Substitutions in a minibinder against a ChsH2 OB-fold protein

The binder covers a partly hydrophobic face of β-strands, the loops around it and a proline-rich stretch near the target's N-terminus. The target is a ChsH2 C-terminal OB-fold domain-containing protein from a Gammaproteobacteria bacterium.

Target sequence: MYDKPLPVIDSDSRPYWDACKEGKLLIQYSKIADKYFFYPRPFVPGTGERDVEWVEASGEGTIYSYTVAERAGPAFQGDTPFIVAVIELKEGPRMLSNIRTDKPYDVKIGDKVKVYFDRVSDEVTLPKFDLV

The starting design, a helical minibinder of 70 residues: MSEEDKEEMIKLFMEEFGMSEEQARRLLKMIRELIREQGPPAIEPIMAVLRPSKNPEARERMKELLKKLQ

Predicted starting complex, target first:
Amino acid sequence: MYDKPLPVIDSDSRPYWDACKEGKLLIQYSKIADKYFFYPRPFVPGTGERDVEWVEASGEGTIYSYTVAERAGPAFQGDTPFIVAVIELKEGPRMLSNIRTDKPYDVKIGDKVKVYFDRVSDEVTLPKFDLV
Amino acid sequence: MSEEDKEEMIKLFMEEFGMSEEQARRLLKMIRELIREQGPPAIEPIMAVLRPSKNPEARERMKELLKKLQ
């Protein structure tokens, strides 16, 4: 059983989480700004307009920045080391996620990654990234 | 976010995620830059990436501090 906190799904993020359950990474797009954006919201960042469209992202990206957690305590045994990374999606937006790799100390900024989906409960599937 | 709040978040990152101070400061910088570039935080997607410990008070305090990063 997953013993870590699960996200609270709200109306602004419901489509994003539903798509994750189907293996799709959704981001948002503004036609007026001609720009993709991420973290689900009802208004376009910067402009405040309501021309928000859901679009499927490719799921491809690169590591923009990262840090590694190396805790070996009982609560994290089997989870460490783990990588927290900012991924720059092919479409432009950045998102925080985890990287799955057999070689956590060989990860570098600029490495190519591809989304995979980790079902952690009946209601929540998390988008995470594999090294390509 | 005050300097006191930043130091508290760094301490929480170190305690809850087993990070060194350098790693925790890097995580804070990563999150702040992300919010600055893309708008107000989406707390729950961030919390889903972070693997907090079993301490529910620390998790709630972390959410409060993340809301202040705007």

Every structure and binding effect here is computed, not measured. Each step modifies the parent sequence, meaning the best design so far. Residues belong to the binder unless marked as the target's.

Would you expect Leu27Glu + Ala42Met to destabilise the complex? Yes, it is predicted to be less stable. Met42 reaches target Ser13, Tyr16 and Pro40 from a loop. In helix 2, Glu27 hydrogen-bonds to target Thr67, where leucine packed, but Gln23 loses its bond to that threonine. Placing a charge against target Val84 may outweigh the new packing.

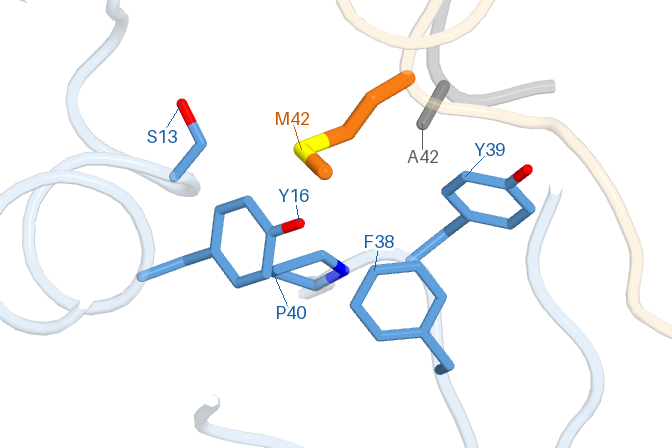
Ala42Met beside target Ser13, Tyr16 and Pro40, with the old side chain gray, the new one orange and target residues blue. Only one of the repeated predictions is pictured each time, with dashes for its possible hydrogen bonds; only those that persist from model to model count as bonds in the text.

True or false: Gln38Leu + Leu50Met would outperform the parent sequence? False, a tie is predicted. Leu38 gives up a hydrogen bond to the backbone of target Arg94 and meets target Phe38, while Met50 in helix 3 settles against target Val84. Added packing may offset lost polar contacts.

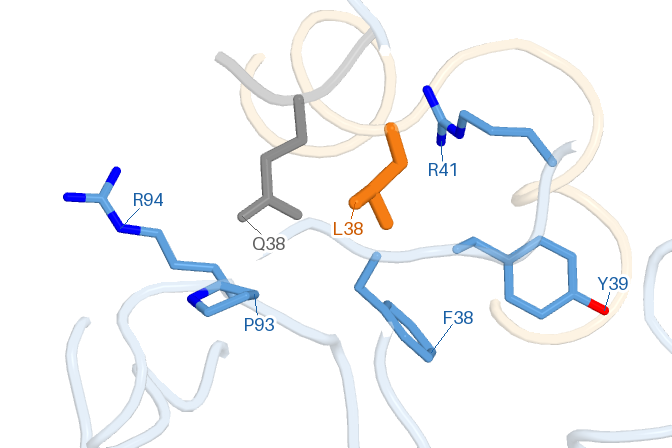
Gln38Leu beside target Phe38, Arg41 and Arg94.

Would Glu15Arg + Ala48Trp bind better or worse than the parent sequence? Neither; predicted binding is about the same. Trp48 keeps alanine's contact with target Pro7 and extends to target Leu126, but helix 1 loses its backbone hydrogen bonds to target Arg71, perhaps cancelling the gain.

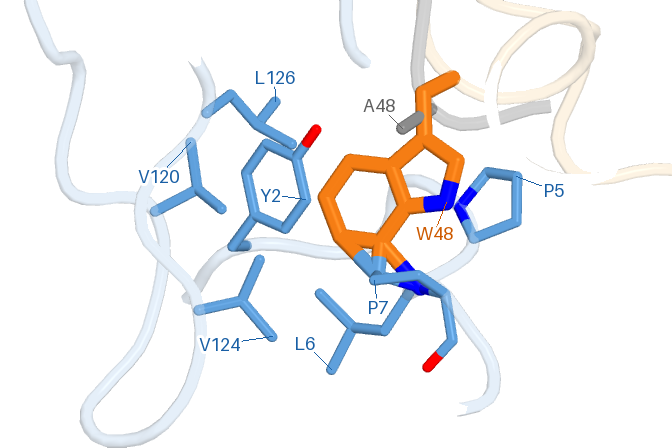
Ala48Trp beside target Pro7 and Leu126.

How does Glu15Asp + Leu34Phe affect this binder? It is predicted to match the parent sequence. Asp15 loses the backbone bond to target Arg71. Phe34 leaves target Tyr39 and Arg94 for target Met95 while staying on target Leu96, apparently an even exchange.

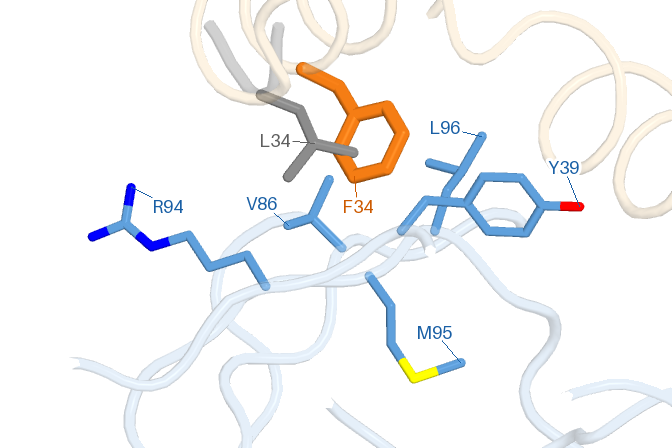
Leu34Phe beside target Tyr39, Met95 and Leu96.

Might Arg51Gln + Arg59Tyr bind more poorly? No; it is expected to bind better, and becomes the parent sequence. Loop residue Arg51 formed a salt bridge with target Asp79 but lay near the positive target Lys128. Neutral Gln51 hydrogen-bonds to target Asn98 and, through its backbone, to target Arg71. Tyr59 rests on target Pro5 as arginine did. Relief of repulsion is plausible, though neither substitution is tested alone.

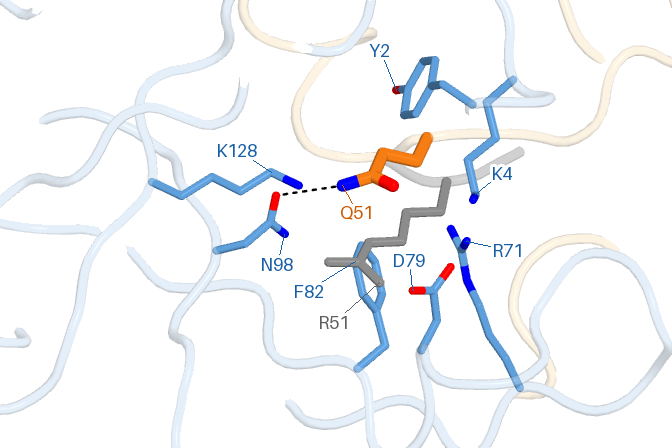
Arg51Gln among target Arg71, Asp79, Asn98 and Lys128.

Would you expect Leu34Val + Pro41Glu to destabilise the complex? No, computed stability stays about the same. The shorter Val34 touches target Leu96 instead of target Tyr39 and Arg94, and Glu41 preserves proline's contact with that tyrosine. Nearby polar contacts disappear without evident cost.

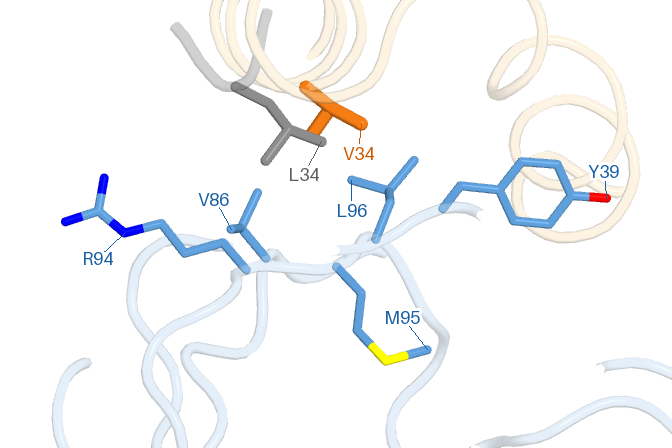
Leu34Val beside target Tyr39, Arg94 and Leu96.

True or false: Gly18Tyr + Met30Gln would outperform the parent sequence? False, it is predicted to underperform. Met30 spreads across the target's strands, from Ser65 to Thr67 and Val84 to Val86, whereas polar Gln30 engages only target Ser65. Tyr18 adds packing against target Arg71 and Ala72, seemingly too little to compensate.

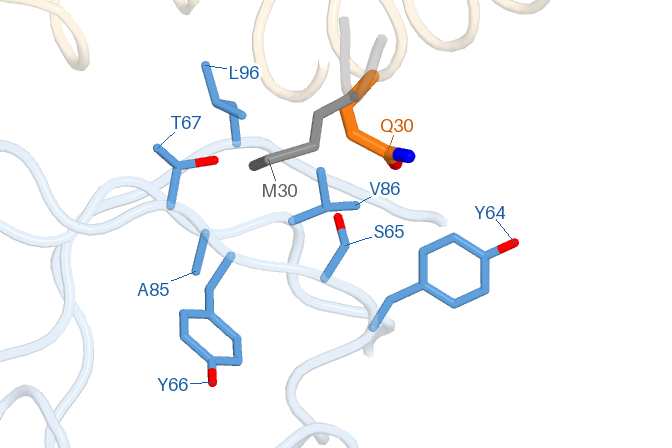
Met30Gln over target Ser65, Thr67 and Val86.

Would Leu27Gln + Gln51Leu bind better or worse than the parent sequence? Worse, by prediction. Leu51 lies against target Tyr2, Lys4 and Pro5 but loses glutamine's hydrogen bonds to target Arg71 and Asn98. Gln27 bonds to target Thr67 yet puts a polar group beside target Val84. Either substitution could be responsible.

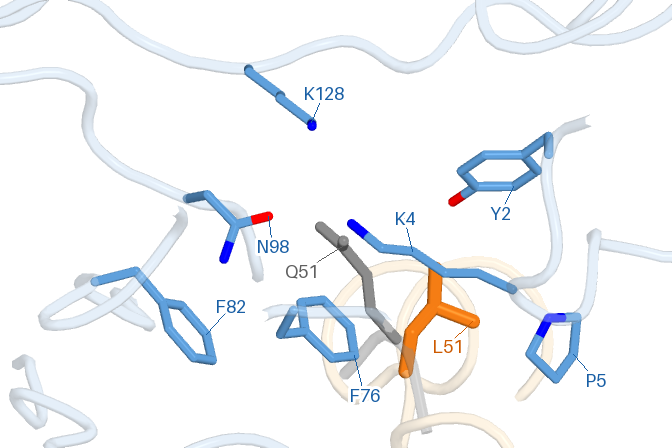
Gln51Leu beside target Tyr2, Lys4, Pro5 and Asn98.

How does Glu44Met + Lys54Arg compare with the parent sequence? It is expected to match it. Met44 in helix 3 keeps target Pro7 but loses the packing and hydrogen bond with target Val8. Arg54 leaves the target's N-terminal stretch, where lysine rested. These contacts seem dispensable here.

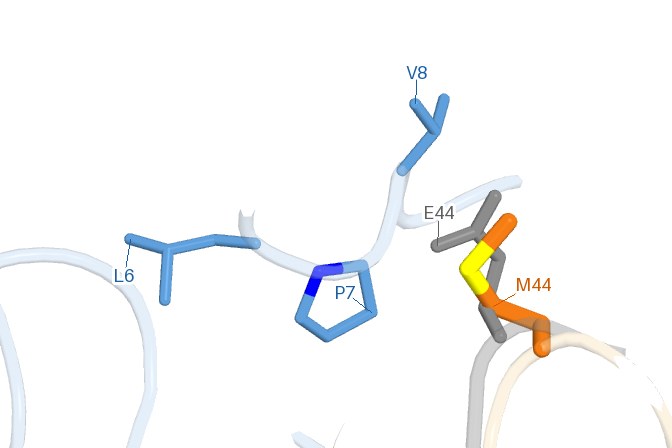
Glu44Met beside target Leu6, Pro7 and Val8.

Might Glu16Arg + Leu34Val bind more poorly? Yes, poorer binding is expected. Glu16 only grazed target Arg71; Arg16 brings a like charge close to it, and Leu50 loses its backbone bond there. Val34 contacts target Tyr39 and Val86. Because Leu34Val was tolerated earlier, repulsion is the likelier cause.

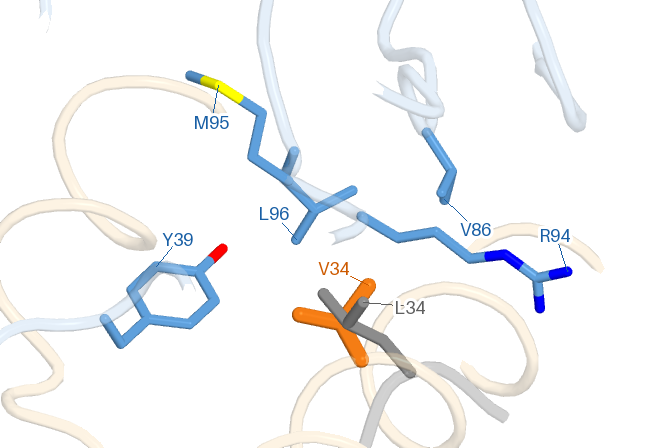
Leu34Val beside target Tyr39, Val86 and Arg94.

Would you expect Phe17Leu + Glu44Leu to destabilise the complex? No, it is predicted to be more stable, and both substitutions carry forward. Where Phe17 leaned against target Arg71, the backbones of Leu17 and Gly18 now hydrogen-bond to it. Leu44 covers target Pro7 and Val8 without glutamate's hydrogen bond. The smaller residue at 17 may let the backbone approach, though the credit cannot be divided.

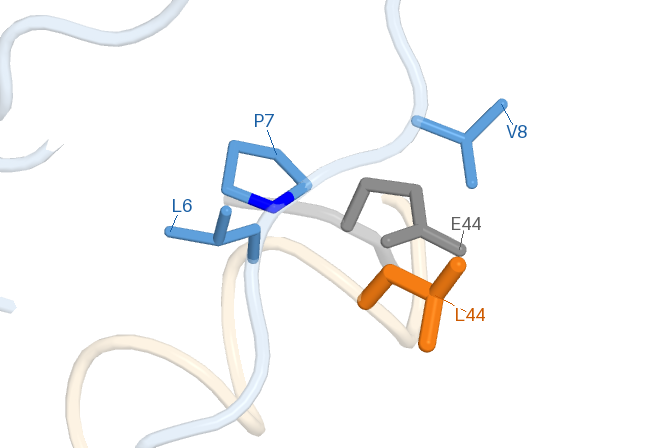
Glu44Leu beside target Leu6, Pro7 and Val8.

True or false: Leu50Phe + Lys54Tyr would outperform the parent sequence? False, predicted binding is far weaker. Phe50 loses leucine's contact with target Val84, and Tyr54 cannot keep lysine's salt bridge to target Asp3. Leu17 and Gln51 also release target Arg71, suggesting that the bulky rings disturb the wider fit.

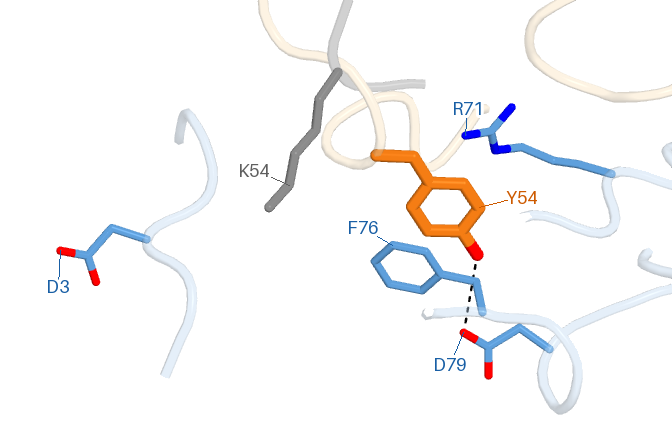
Lys54Tyr with target Asp3, Arg71 and Phe76.

Would Leu17Ala + Leu27Glu bind better or worse than the parent sequence? Much worse, as modelled. Ala17 loses the backbone bond to target Arg71 and hardly reaches the surface. Glu27 again sets a charge against target Val84, so two separate patches probably suffer together.

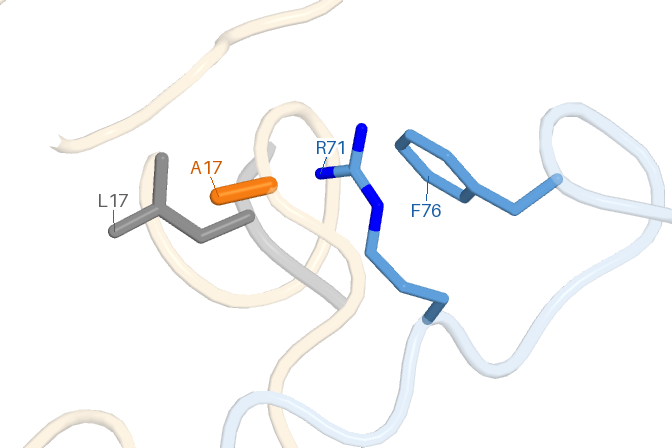
Leu17Ala beside target Arg71 and Phe76.

How does Leu27Val + Gln51Met affect this binder? It is predicted to fall far below the parent sequence. Val27 no longer reaches target Thr67, and Met51 trades hydrogen bonds to target Arg71 and Asn98 for contact with target Tyr2. The binder shifts position, perhaps because both anchors loosen at once.

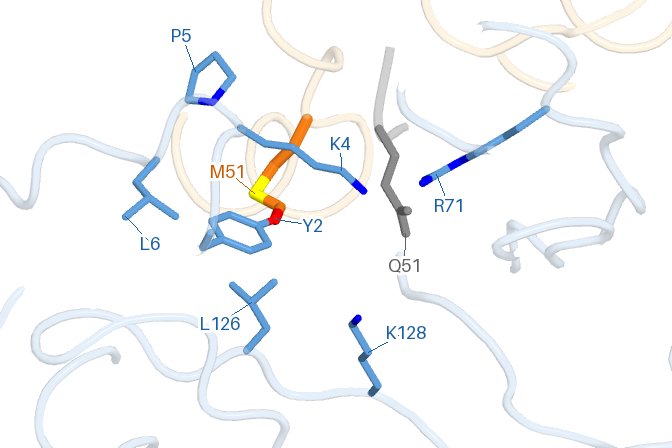
Gln51Met with target Tyr2, Lys4 and Arg71.

Might Leu27Gln + Val49Ile bind more poorly? Yes, weaker binding is expected. Ile49 retains valine's contacts with target Leu96, Ser97 and Asn98 but leaves target Val84. Gln27 and Met30 both lose touch with target Thr67. Thinner coverage of the strands may explain the decline.

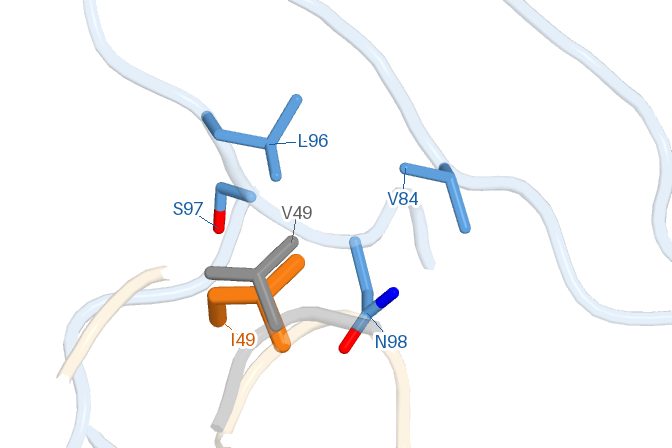
Val49Ile beside target Val84, Leu96, Ser97 and Asn98.

Would you expect Met30Trp + Met47Ile to destabilise the complex? Yes, a large loss of stability is predicted. Ile47 stays on target Pro5. Trp30 covers most of methionine's site and hydrogen-bonds to target Ser65, but Leu27 comes away from target Thr67 and Val84. The rigid ring may prop helix 2 off the strands.

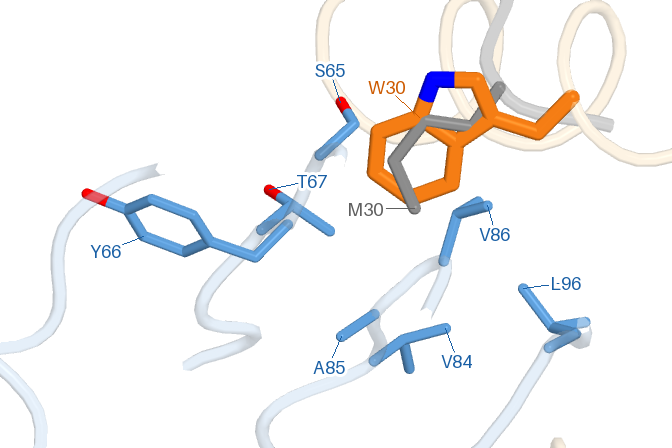
Met30Trp over target Ser65, Thr67, Val84 and Val86.

True or false: Leu27Asn + Leu44Glu would outperform the parent sequence? False, the two are predicted to tie. Asn27 keeps target Thr67 but loses target Val84, while Glu44 restores the hydrogen bond to the backbone of target Val8. A loss and a gain may balance, or both may be small.

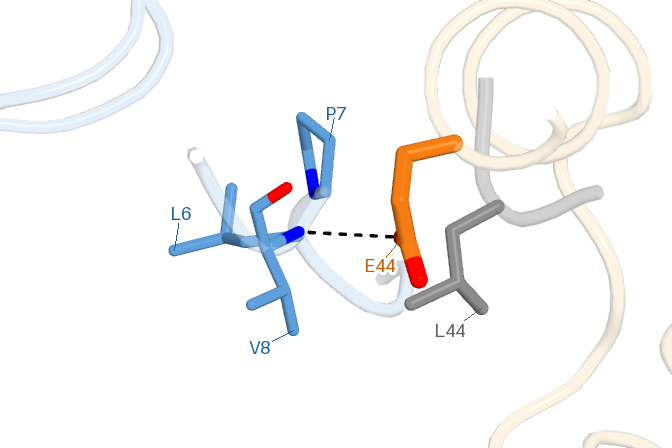
Leu44Glu beside target Leu6, Pro7 and Val8.

Would Gln23Asn + Leu44Glu bind better or worse than the parent sequence? Better, by prediction, so it becomes the new parent sequence. In helix 2, the shorter Asn23 keeps glutamine's bonds to target Thr67 and Glu70 and adds one to the backbone of target Val68. Nearby, Gly18 bonds to target Ala72 and Ser20 to target Glu70, while Glu44 regains its bond to target Val8. This richer network plausibly explains the pair's gain.

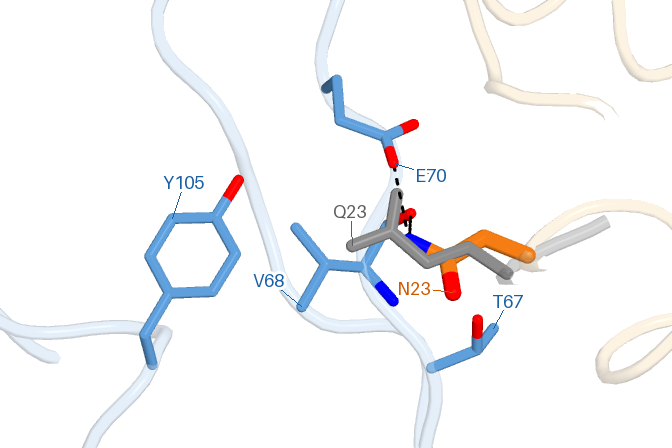
Gln23Asn beside target Thr67, Val68 and Glu70.

How does Leu27Tyr + Ile46Phe compare with the parent sequence? It is predicted to underperform by a wide margin. Tyr27 keeps leucine's contacts and adds target Leu96, which Phe46 also meets after leaving target Tyr39. Two rings converging on one spot may crowd the interface.

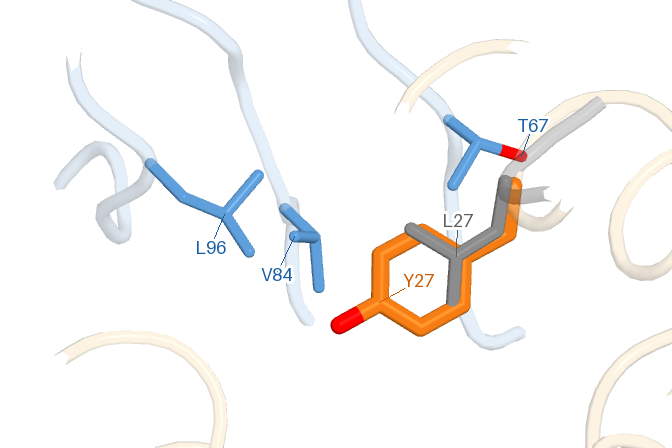
Leu27Tyr beside target Thr67, Val84 and Leu96.

The best design overall carries Phe17Leu + Gln23Asn + Arg51Gln + Arg59Tyr, with position 44 back to glutamate. Its interface is modelled with confidence, and it is predicted to bind far better than the starting design.

Final sequence: MSEEDKEEMIKLFMEELGMSEENARRLLKMIRELIREQGPPAIEPIMAVLQPSKNPEAYERMKELLKKLQ

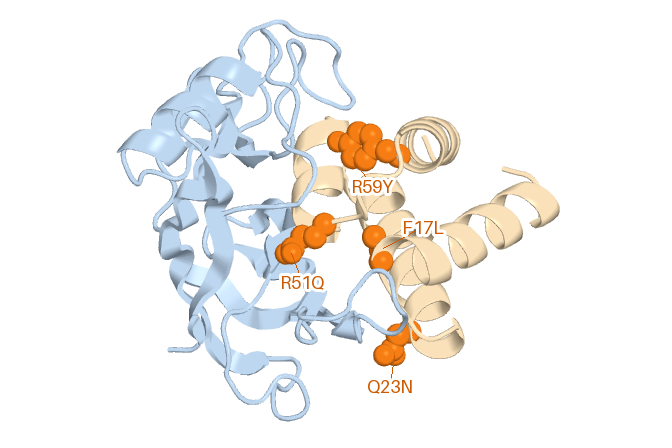
The final complex, with the target pale blue, the binder pale orange and side chains that differ from the start as orange spheres.

On this target's strands, the predictions favor medium-sized hydrophobic side chains: Leu27 on target Thr67 and Val84, flexible Met30 beside it, and Val49 on target Leu96 and Ser97. Around that core they favor hydrogen bonds: Asn23 to target Thr67, Val68 and Glu70, the backbones of Leu17 and Gly18 to the target's Arg71 loop, and neutral Gln51 to target Arg71 and Asn98. Positions 34, 38, 44 and 48 appear more tolerant.

Because substitutions come in pairs, the warnings are inferences. The predictions disfavor aromatic rings at 27 and 46, at 30, and at 50 and 54, as well as glutamine at 30, a positive charge at 16 and hydrophobic replacements for Gln51. Leucine is the safest choice at 27, where only the asparagine variant holds level.